Q: A lone tyrosine is the only aromatic residue in this largely helical site on ORF5, from Betabaculovirus. What does a nanobody need to bind there?

The target sequence is: MDIIFDYEEQVEWNKLQDLHIYIKNNLDIDDVIKNLIDTIIKGLTEMINKENKKEILKNIGQLLQNTKDSYEREQQKNL

The starting nanobody is: QVQLQESGGGLVQAGGSLRLSCAASGNTSSTNYYGWYRQAPGKEREFVAAIILGEYTVYADSVKGRFTISRDNAKNTVYLQMNSLKPEDTAVYYCASDIIGYWGQGTQVTVSS

The predicted pose of the binder on its target:
Amino acid sequence: MDIIFDYEEQVEWNKLQDLHIYIKNNLDIDDVIKNLIDTIIKGLTEMINKENKKEILKNIGQLLQNTKDSYEREQQKNL
Amino acid sequence: QVQLQESGGGLVQAGGSLRLSCAASGNTSSTNYYGWYRQAPGKEREFVAAIILGEYTVYADSVKGRFTISRDNAKNTVYLQMNSLKPEDTAVYYCASDIIGYWGQGTQVTVSS
């Protein structure tokens, strides 16, 4: 199902896609975990409707930020 | 920061069932992801199941149809119902509150044939 965003929502979606790409390209995580992240983002996106659109975008952003933060904590344990 | 404690592991015969629990405490209000992972001796960590937004569930292919993840928001507890257990399910099971995960001490599940 195609998701239609207004201008502000499209800007926010693009920021989330940039964070997602950053995680995949810059964090040293295995492909199984990368594919899981992709699967979860796709599933959340498929849940989007008119009423929950902003909430789901916020939760995708939170999920991606938590992933990055968790990676950084794990790197500190290995120092 | 969320603290997680796994419980419910044990020894069970093949074909049997177990229910694992993951009690969450601390700052749980911002957490929208819970997952179960497992690690058998000599093997890499393996994703088992996740629940997102308390509703959306994702399963590894090897457990789909046999395992069910659920959440009780009133108790801040996530469950993994494991049915039709196989010896291949033998592992330490870990709960995590994000995709990469905090790895607690885990709970041992042993399935005998």

A: All structures and outcomes here are computed estimates, and none has been measured. Numbering is sequential along each chain, rather than by an antibody scheme. Each step is compared with the parent sequence, the best design so far.

Q: What do T31L, D98N and I100Y do to the nanobody?

A: Predicted binding is about unchanged, so none is kept. In CDR3, Y100 trades isoleucine's contact with target T67 for I29, S70 and E74, while still touching Y71. N98 preserves the hydrogen bond to target S70, and position 31 in CDR1 makes no consistent contact either way.

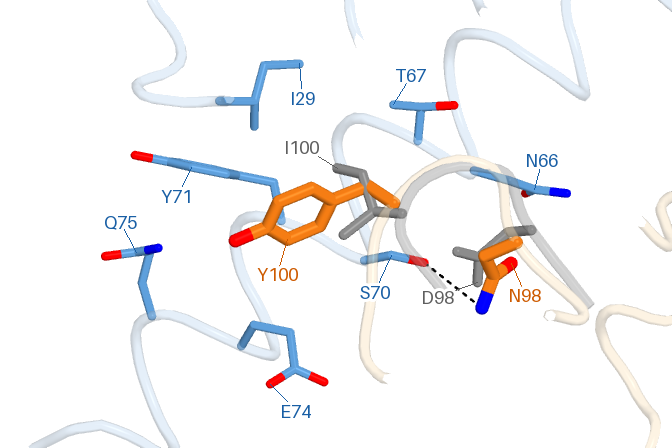
I100Y and D98N appear near target I29, S70, Y71 and E74, with old side chains gray, new ones orange and target residues blue. Here and below, any dashes link polar atoms that lie close in one sampled model; some don't hold up in repeat predictions, and the text doesn't count them.

Q: How about Y56F, I100N and G101K?

A: They underperform in silico and are dropped. The variant cannot be placed reliably, so contacts offer no explanation. In the parent sequence, CDR2's Y56 rests against target M47, and I100 against target T67 and Y71.

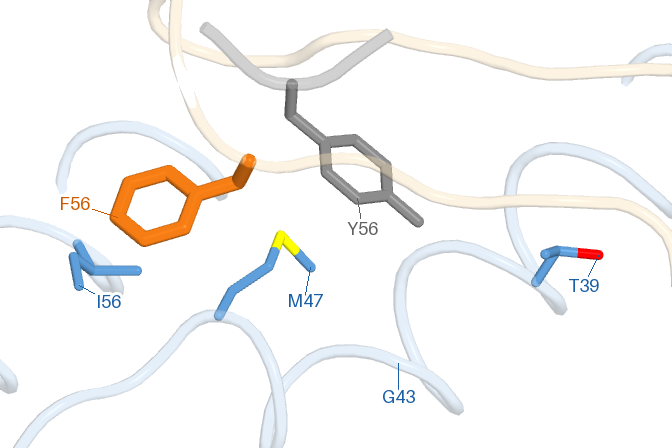
Y56F is shown with target G43, M47 and I56.

Q: And I100Y alone?

A: It is predicted to improve binding and enters the parent sequence. The larger ring spans target I29, S70, Y71 and E74, plausibly suiting a patch that mixes hydrophobic and polar groups. Binder I52 loses target L44. The two companion edits in the first step apparently offset this benefit.

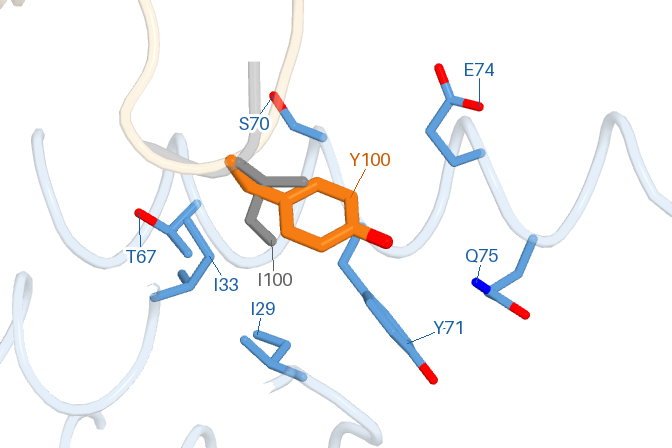
I100Y is shown among target I29, S70, Y71 and E74.

Q: What happens with Y33F and Y102F?

A: The prediction holds level, and the parent sequence stays. In CDR1, position 33 moves from target I40 to L36 and L63, still on hydrophobic ground. F102 gives up a hydrogen bond to target R73, while framework Y37 gains target I33. Neither hydroxyl looks essential here.

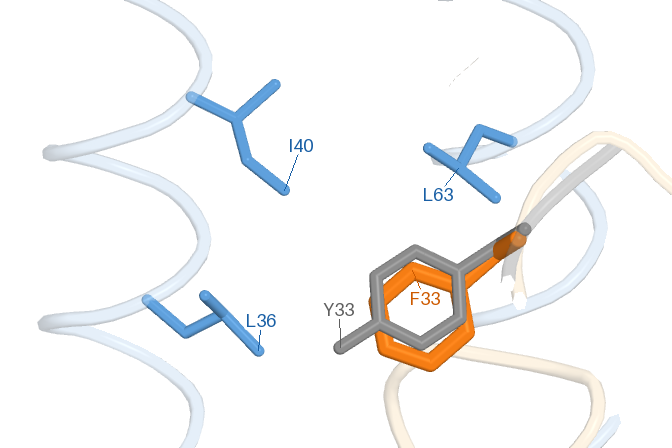
Y33F is shown beside target L36, I40 and L63.

Q: What about Y33G?

A: It brings a large predicted loss and is discarded. The ring against target I40 is gone, and glycine only grazes target L63. Binder D98 also switches its hydrogen bond from target S70 to N66. This isolated edit suggests that position 33 needs bulk to cover the hydrophobic face.

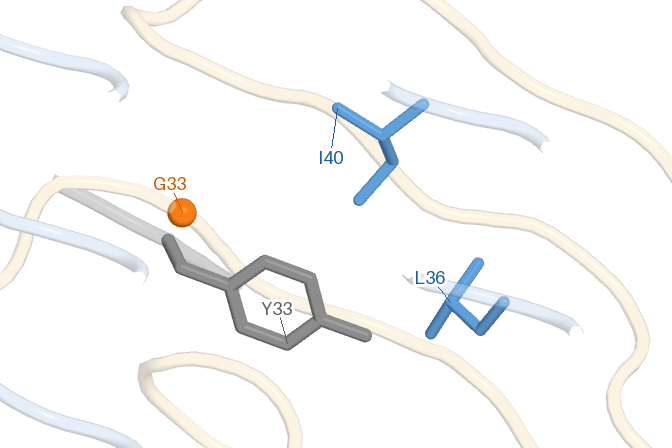
Y33G is shown beside target L36 and I40.

Q: How do N32G and Y102E fare?

A: They are predicted to impair binding and are not kept. G32 loses asparagine's hydrogen bonds to target N59 and Q62. E102 replaces the bond to target R73 with a salt bridge to K77, but sits near the like-charged target E74. Either the lost bonds or repulsion could be responsible.

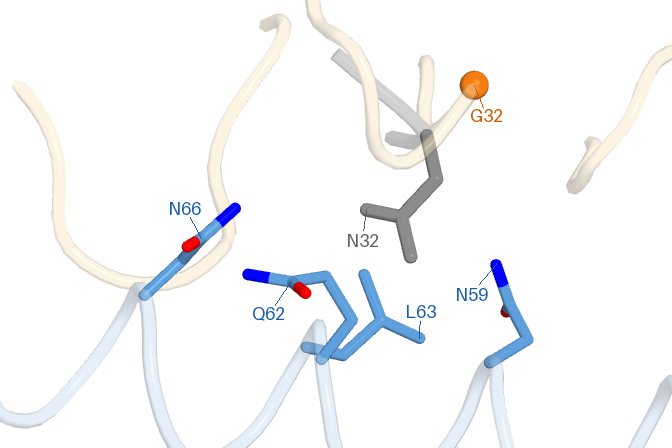
N32G is shown near target N59, Q62 and L63.

Q: And E55V, Y56F and V58D, all in CDR2?

A: The variant underperforms badly in silico and is dropped. No dependable pose emerges to explain why. Binder V58 only brushes target T39, but hydrophobic residues lie nearby, so an aspartate there may be costly to bury.

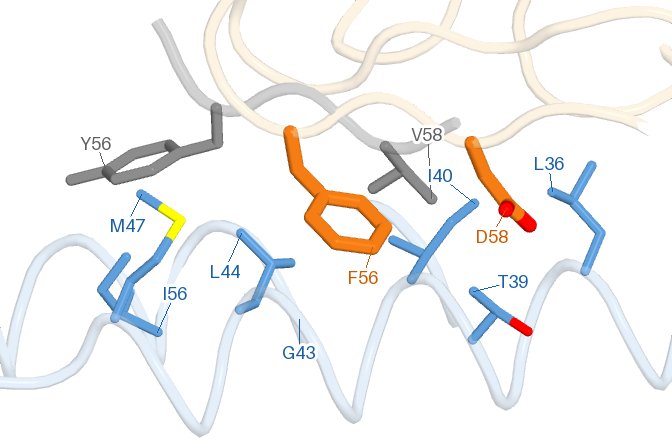
Y56F and V58D are shown with target T39, I40, L44 and M47.

Q: What follows from Y33V, Y56F and I99E?

A: A large predicted loss, so the parent sequence stands. Binder I99 leaves a hydrophobic cluster of target L36, I37, I40 and L63, and its replacement forms a salt bridge with target R73 in a shifted pose. V33 still reaches target I40, and F56 target L44 and I56. Uncovering the cluster is a plausible cause, though not an isolated one.

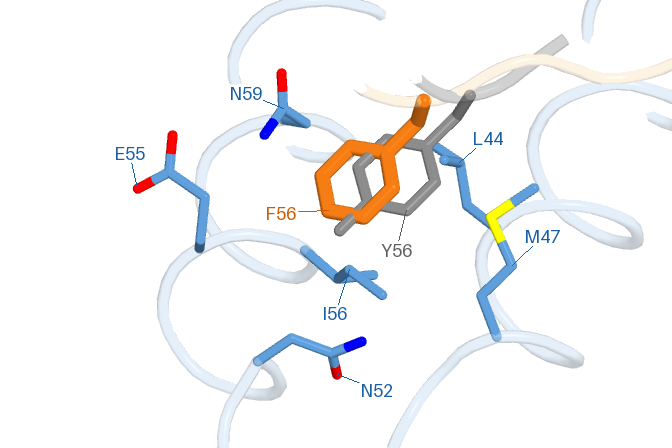
Y56F is shown near target L44, E55 and I56.

Q: What do V58I and D98E change?

A: They outperform in silico, and both are carried forward. Each adds one carbon. I58 settles against target T39 and I40, where valine hardly reached T39, and E98 retains the hydrogen bond to target S70. Binder Y100 also gains a hydrogen bond to target E74. Fuller packing may help, but the credit cannot be divided.

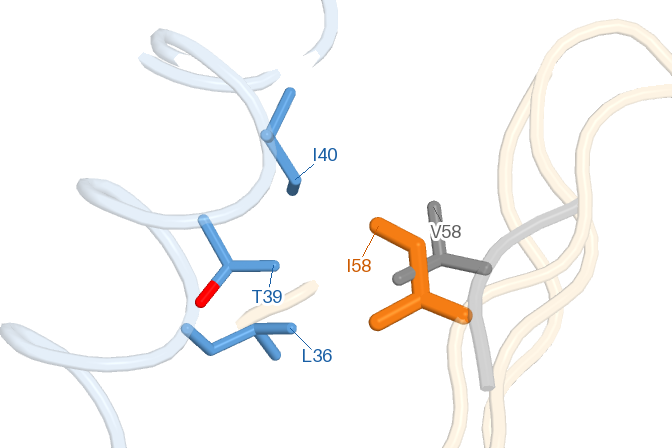
V58I is shown beside target L36, T39 and I40.

Q: How about N32S, Y56F and Y100E?

A: These give a predicted loss and are set aside. E100 hydrogen-bonds to target Y71 but loses the ring's wide coverage, including target I29, I33 and E74. A carboxylate probably also suits the neighborhood of target E74 poorly. S32 only skims target N59 and L63, and F56 loses a hydrogen bond to the backbone of target M47.

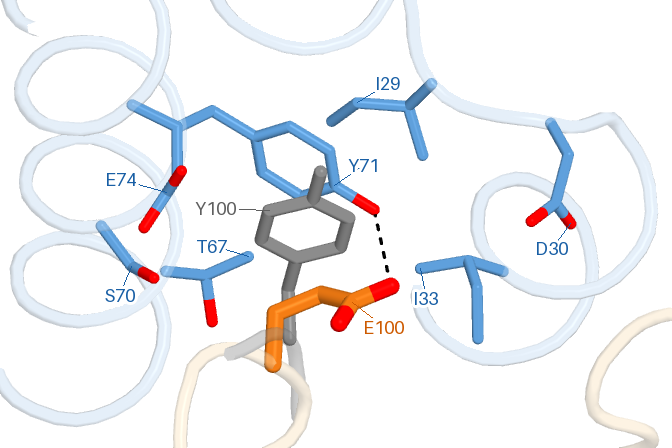
Y100E is shown among target I29, I33, Y71 and E74.

Q: What does Y56F do by itself?

A: It is roughly neutral in silico and is not adopted. The ring stays against target M47 while the backbone hydrogen bond disappears. That bond seems dispensable, hinting that the accompanying edits caused the earlier losses.

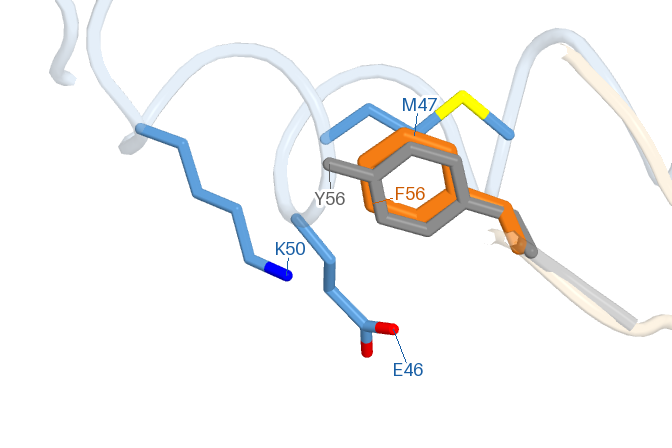
Y56F is shown near target E46, M47 and K50.

Q: And Y100F by itself?

A: It is predicted to impair binding sharply, so tyrosine stays. Phenylalanine keeps most of the same neighbors, but loses target T67 and the hydrogen bond to target E74. The pose moves, and binder L53 parts from target I56 and I60. The hydroxyl evidently matters here, perhaps by helping position the loop at this polar edge.

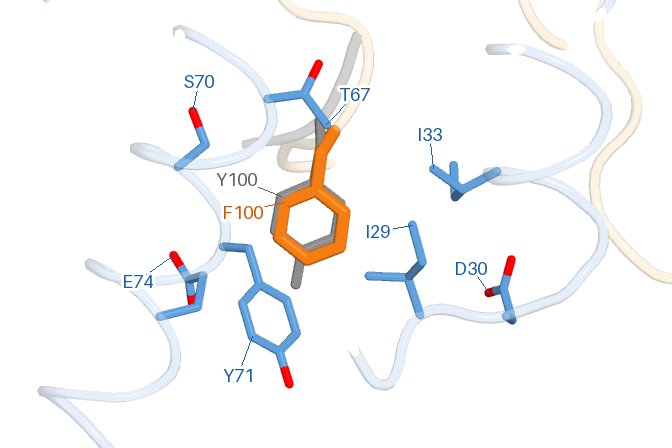
Y100F is shown among target I29, I33, S70, Y71 and E74.

Q: What about Y56F, I58D and E98D?

A: The predicted loss is large, and none is kept. Without a trustworthy pose, the cause is uncertain. Y56F alone is neutral, and the other edits reverse or overwrite the earlier gain, with aspartate replacing an isoleucine that lies against target T39 and I40.

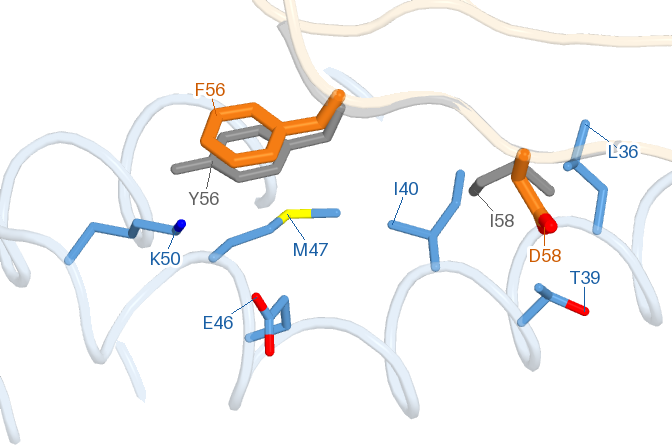
Y56F and I58D, laid onto the parent sequence's pose, appear with target T39, I40 and M47.

Q: How do N32L, L53A and Y56F fare?

A: They yield a predicted gain, and all enter the parent sequence. L32 meets target Q62 and L63 instead of N59. A53 gives up target I56 and I60 and only brushes N59, while F56 spreads from target M47 to L44, E55 and I56 as the pose shifts. The smaller alanine may make room for that fit, but no variant tests this separately.

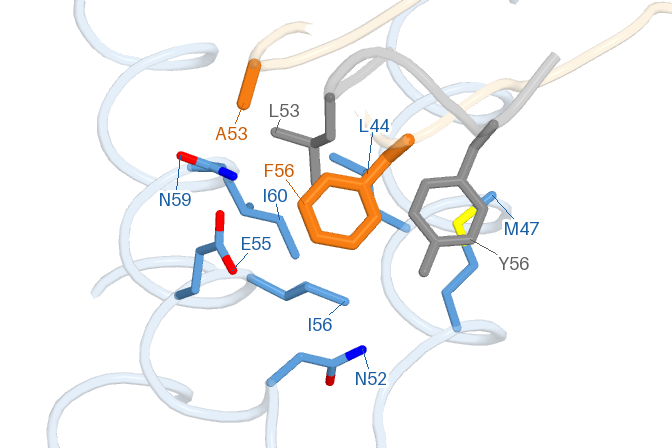
Y56F and L53A are shown near target L44, M47, I56 and N59.

Q: And I58V with Y100L?

A: The pair underperforms in silico and is dropped. V58 touches target T39 and G43 but no longer I40 or L44. L100 gains target I33 and T67 while losing I29 and E74. Both side chains shrink, and either loss of reach could matter.

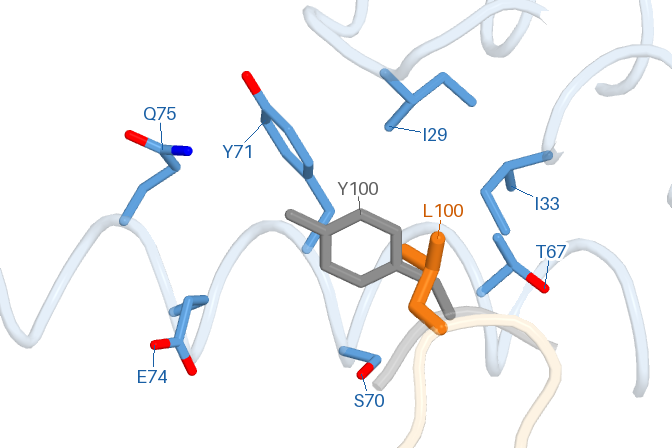
Y100L is shown among target I29, I33, T67, Y71 and E74.

Q: What happens with I52L, I99L and Y100I?

A: Predicted binding falls steeply, leaving the parent sequence in place. L52 trades target L44, N59 and L63 for I40 and I60. L99 actually gains neighbors, adding target I37, L63 and T67, but I100 loses target I29, S70 and E74. Binder Y33 also leaves target I40. Staying hydrophobic apparently is not enough without the matching shape.

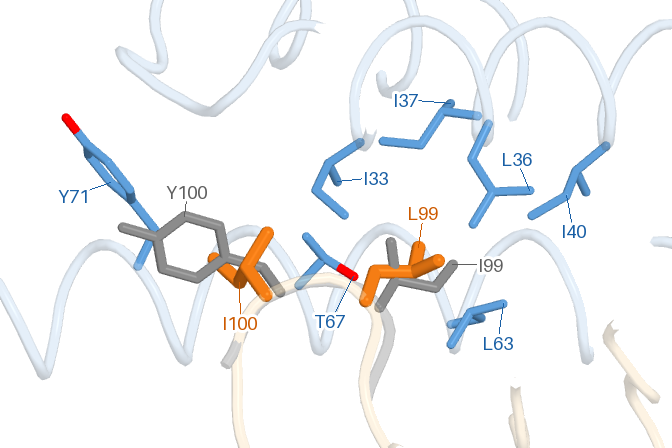
Y100I and I99L are shown near target L36, I37, T67 and Y71.

Q: How about I99Y and Y100S?

A: They are predicted to impair binding severely and are discarded. Y99 leaves target L36 and hydrogen-bonds to target S70, while S100 merely grazes target I33. The pose changes, and binder F47 loses target I40. A tyrosine one position earlier does not seem to substitute for Y100.

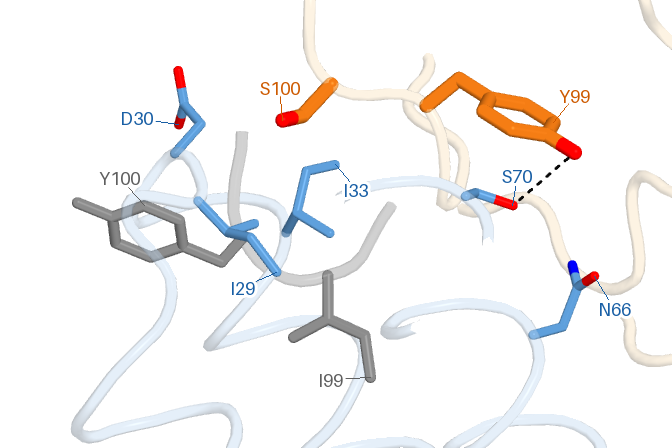
Y100S and I99Y appear near target I29, I33 and S70, with the old binder laid onto the new pose.

Q: And L32K, E98D and Y100I?

A: They underperform by a wide margin in silico and are not kept. K32 exchanges target L63 for N59. The shorter D98 still bonds to target S70 but loses glutamate's salt bridge with target R73, and I100 gives up target S70 and E74. Any of these could contribute.

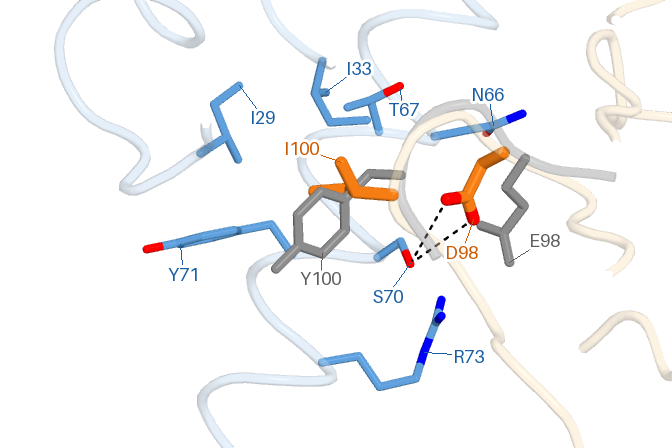
Y100I and E98D are shown near target S70, Y71 and R73.

Q: Which design comes out best overall?

A: The one carrying N32L, L53A, Y56F, V58I, D98E and I100Y. It far outperforms the start in silico, with a confidently predicted interface.

Its sequence is: QVQLQESGGGLVQAGGSLRLSCAASGNTSSTLYYGWYRQAPGKEREFVAAIIAGEFTIYADSVKGRFTISRDNAKNTVYLQMNSLKPEDTAVYYCASEIYGYWGQGTQVTVSS

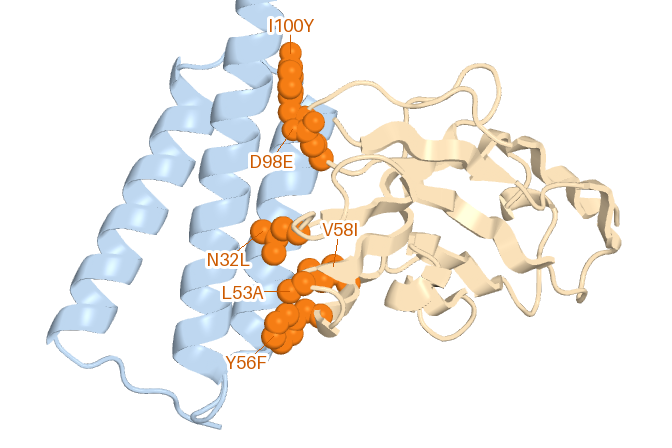
The final complex shows the target in pale blue, the binder in pale orange and side chains differing from the start as orange spheres.

Q: What does this target want from a binder?

A: The predictions favor hydrophobic coverage along its helices. Binder position 33 suits an aromatic ring against target I40 and L63, and isoleucines at 52, 58 and 99 join framework F47 in covering target L36, I40 and L44. Leucine at 32, alanine at 53 and phenylalanine at 56 are favored as a group, with the ring lying against target L44, M47 and I56.

At the polar end, the clearest preference is for tyrosine at binder position 100, hydroxyl included, against target I29, S70, Y71 and E74. Glutamate at 98 reaches target S70 and R73, though its benefit is never isolated.

The predictions argue against glycine at binder position 33 and against replacing Y100, even with phenylalanine. On less direct evidence, they also disfavor acidic residues at binder positions 58 and 99, where the charge would face the target's hydrophobic surface.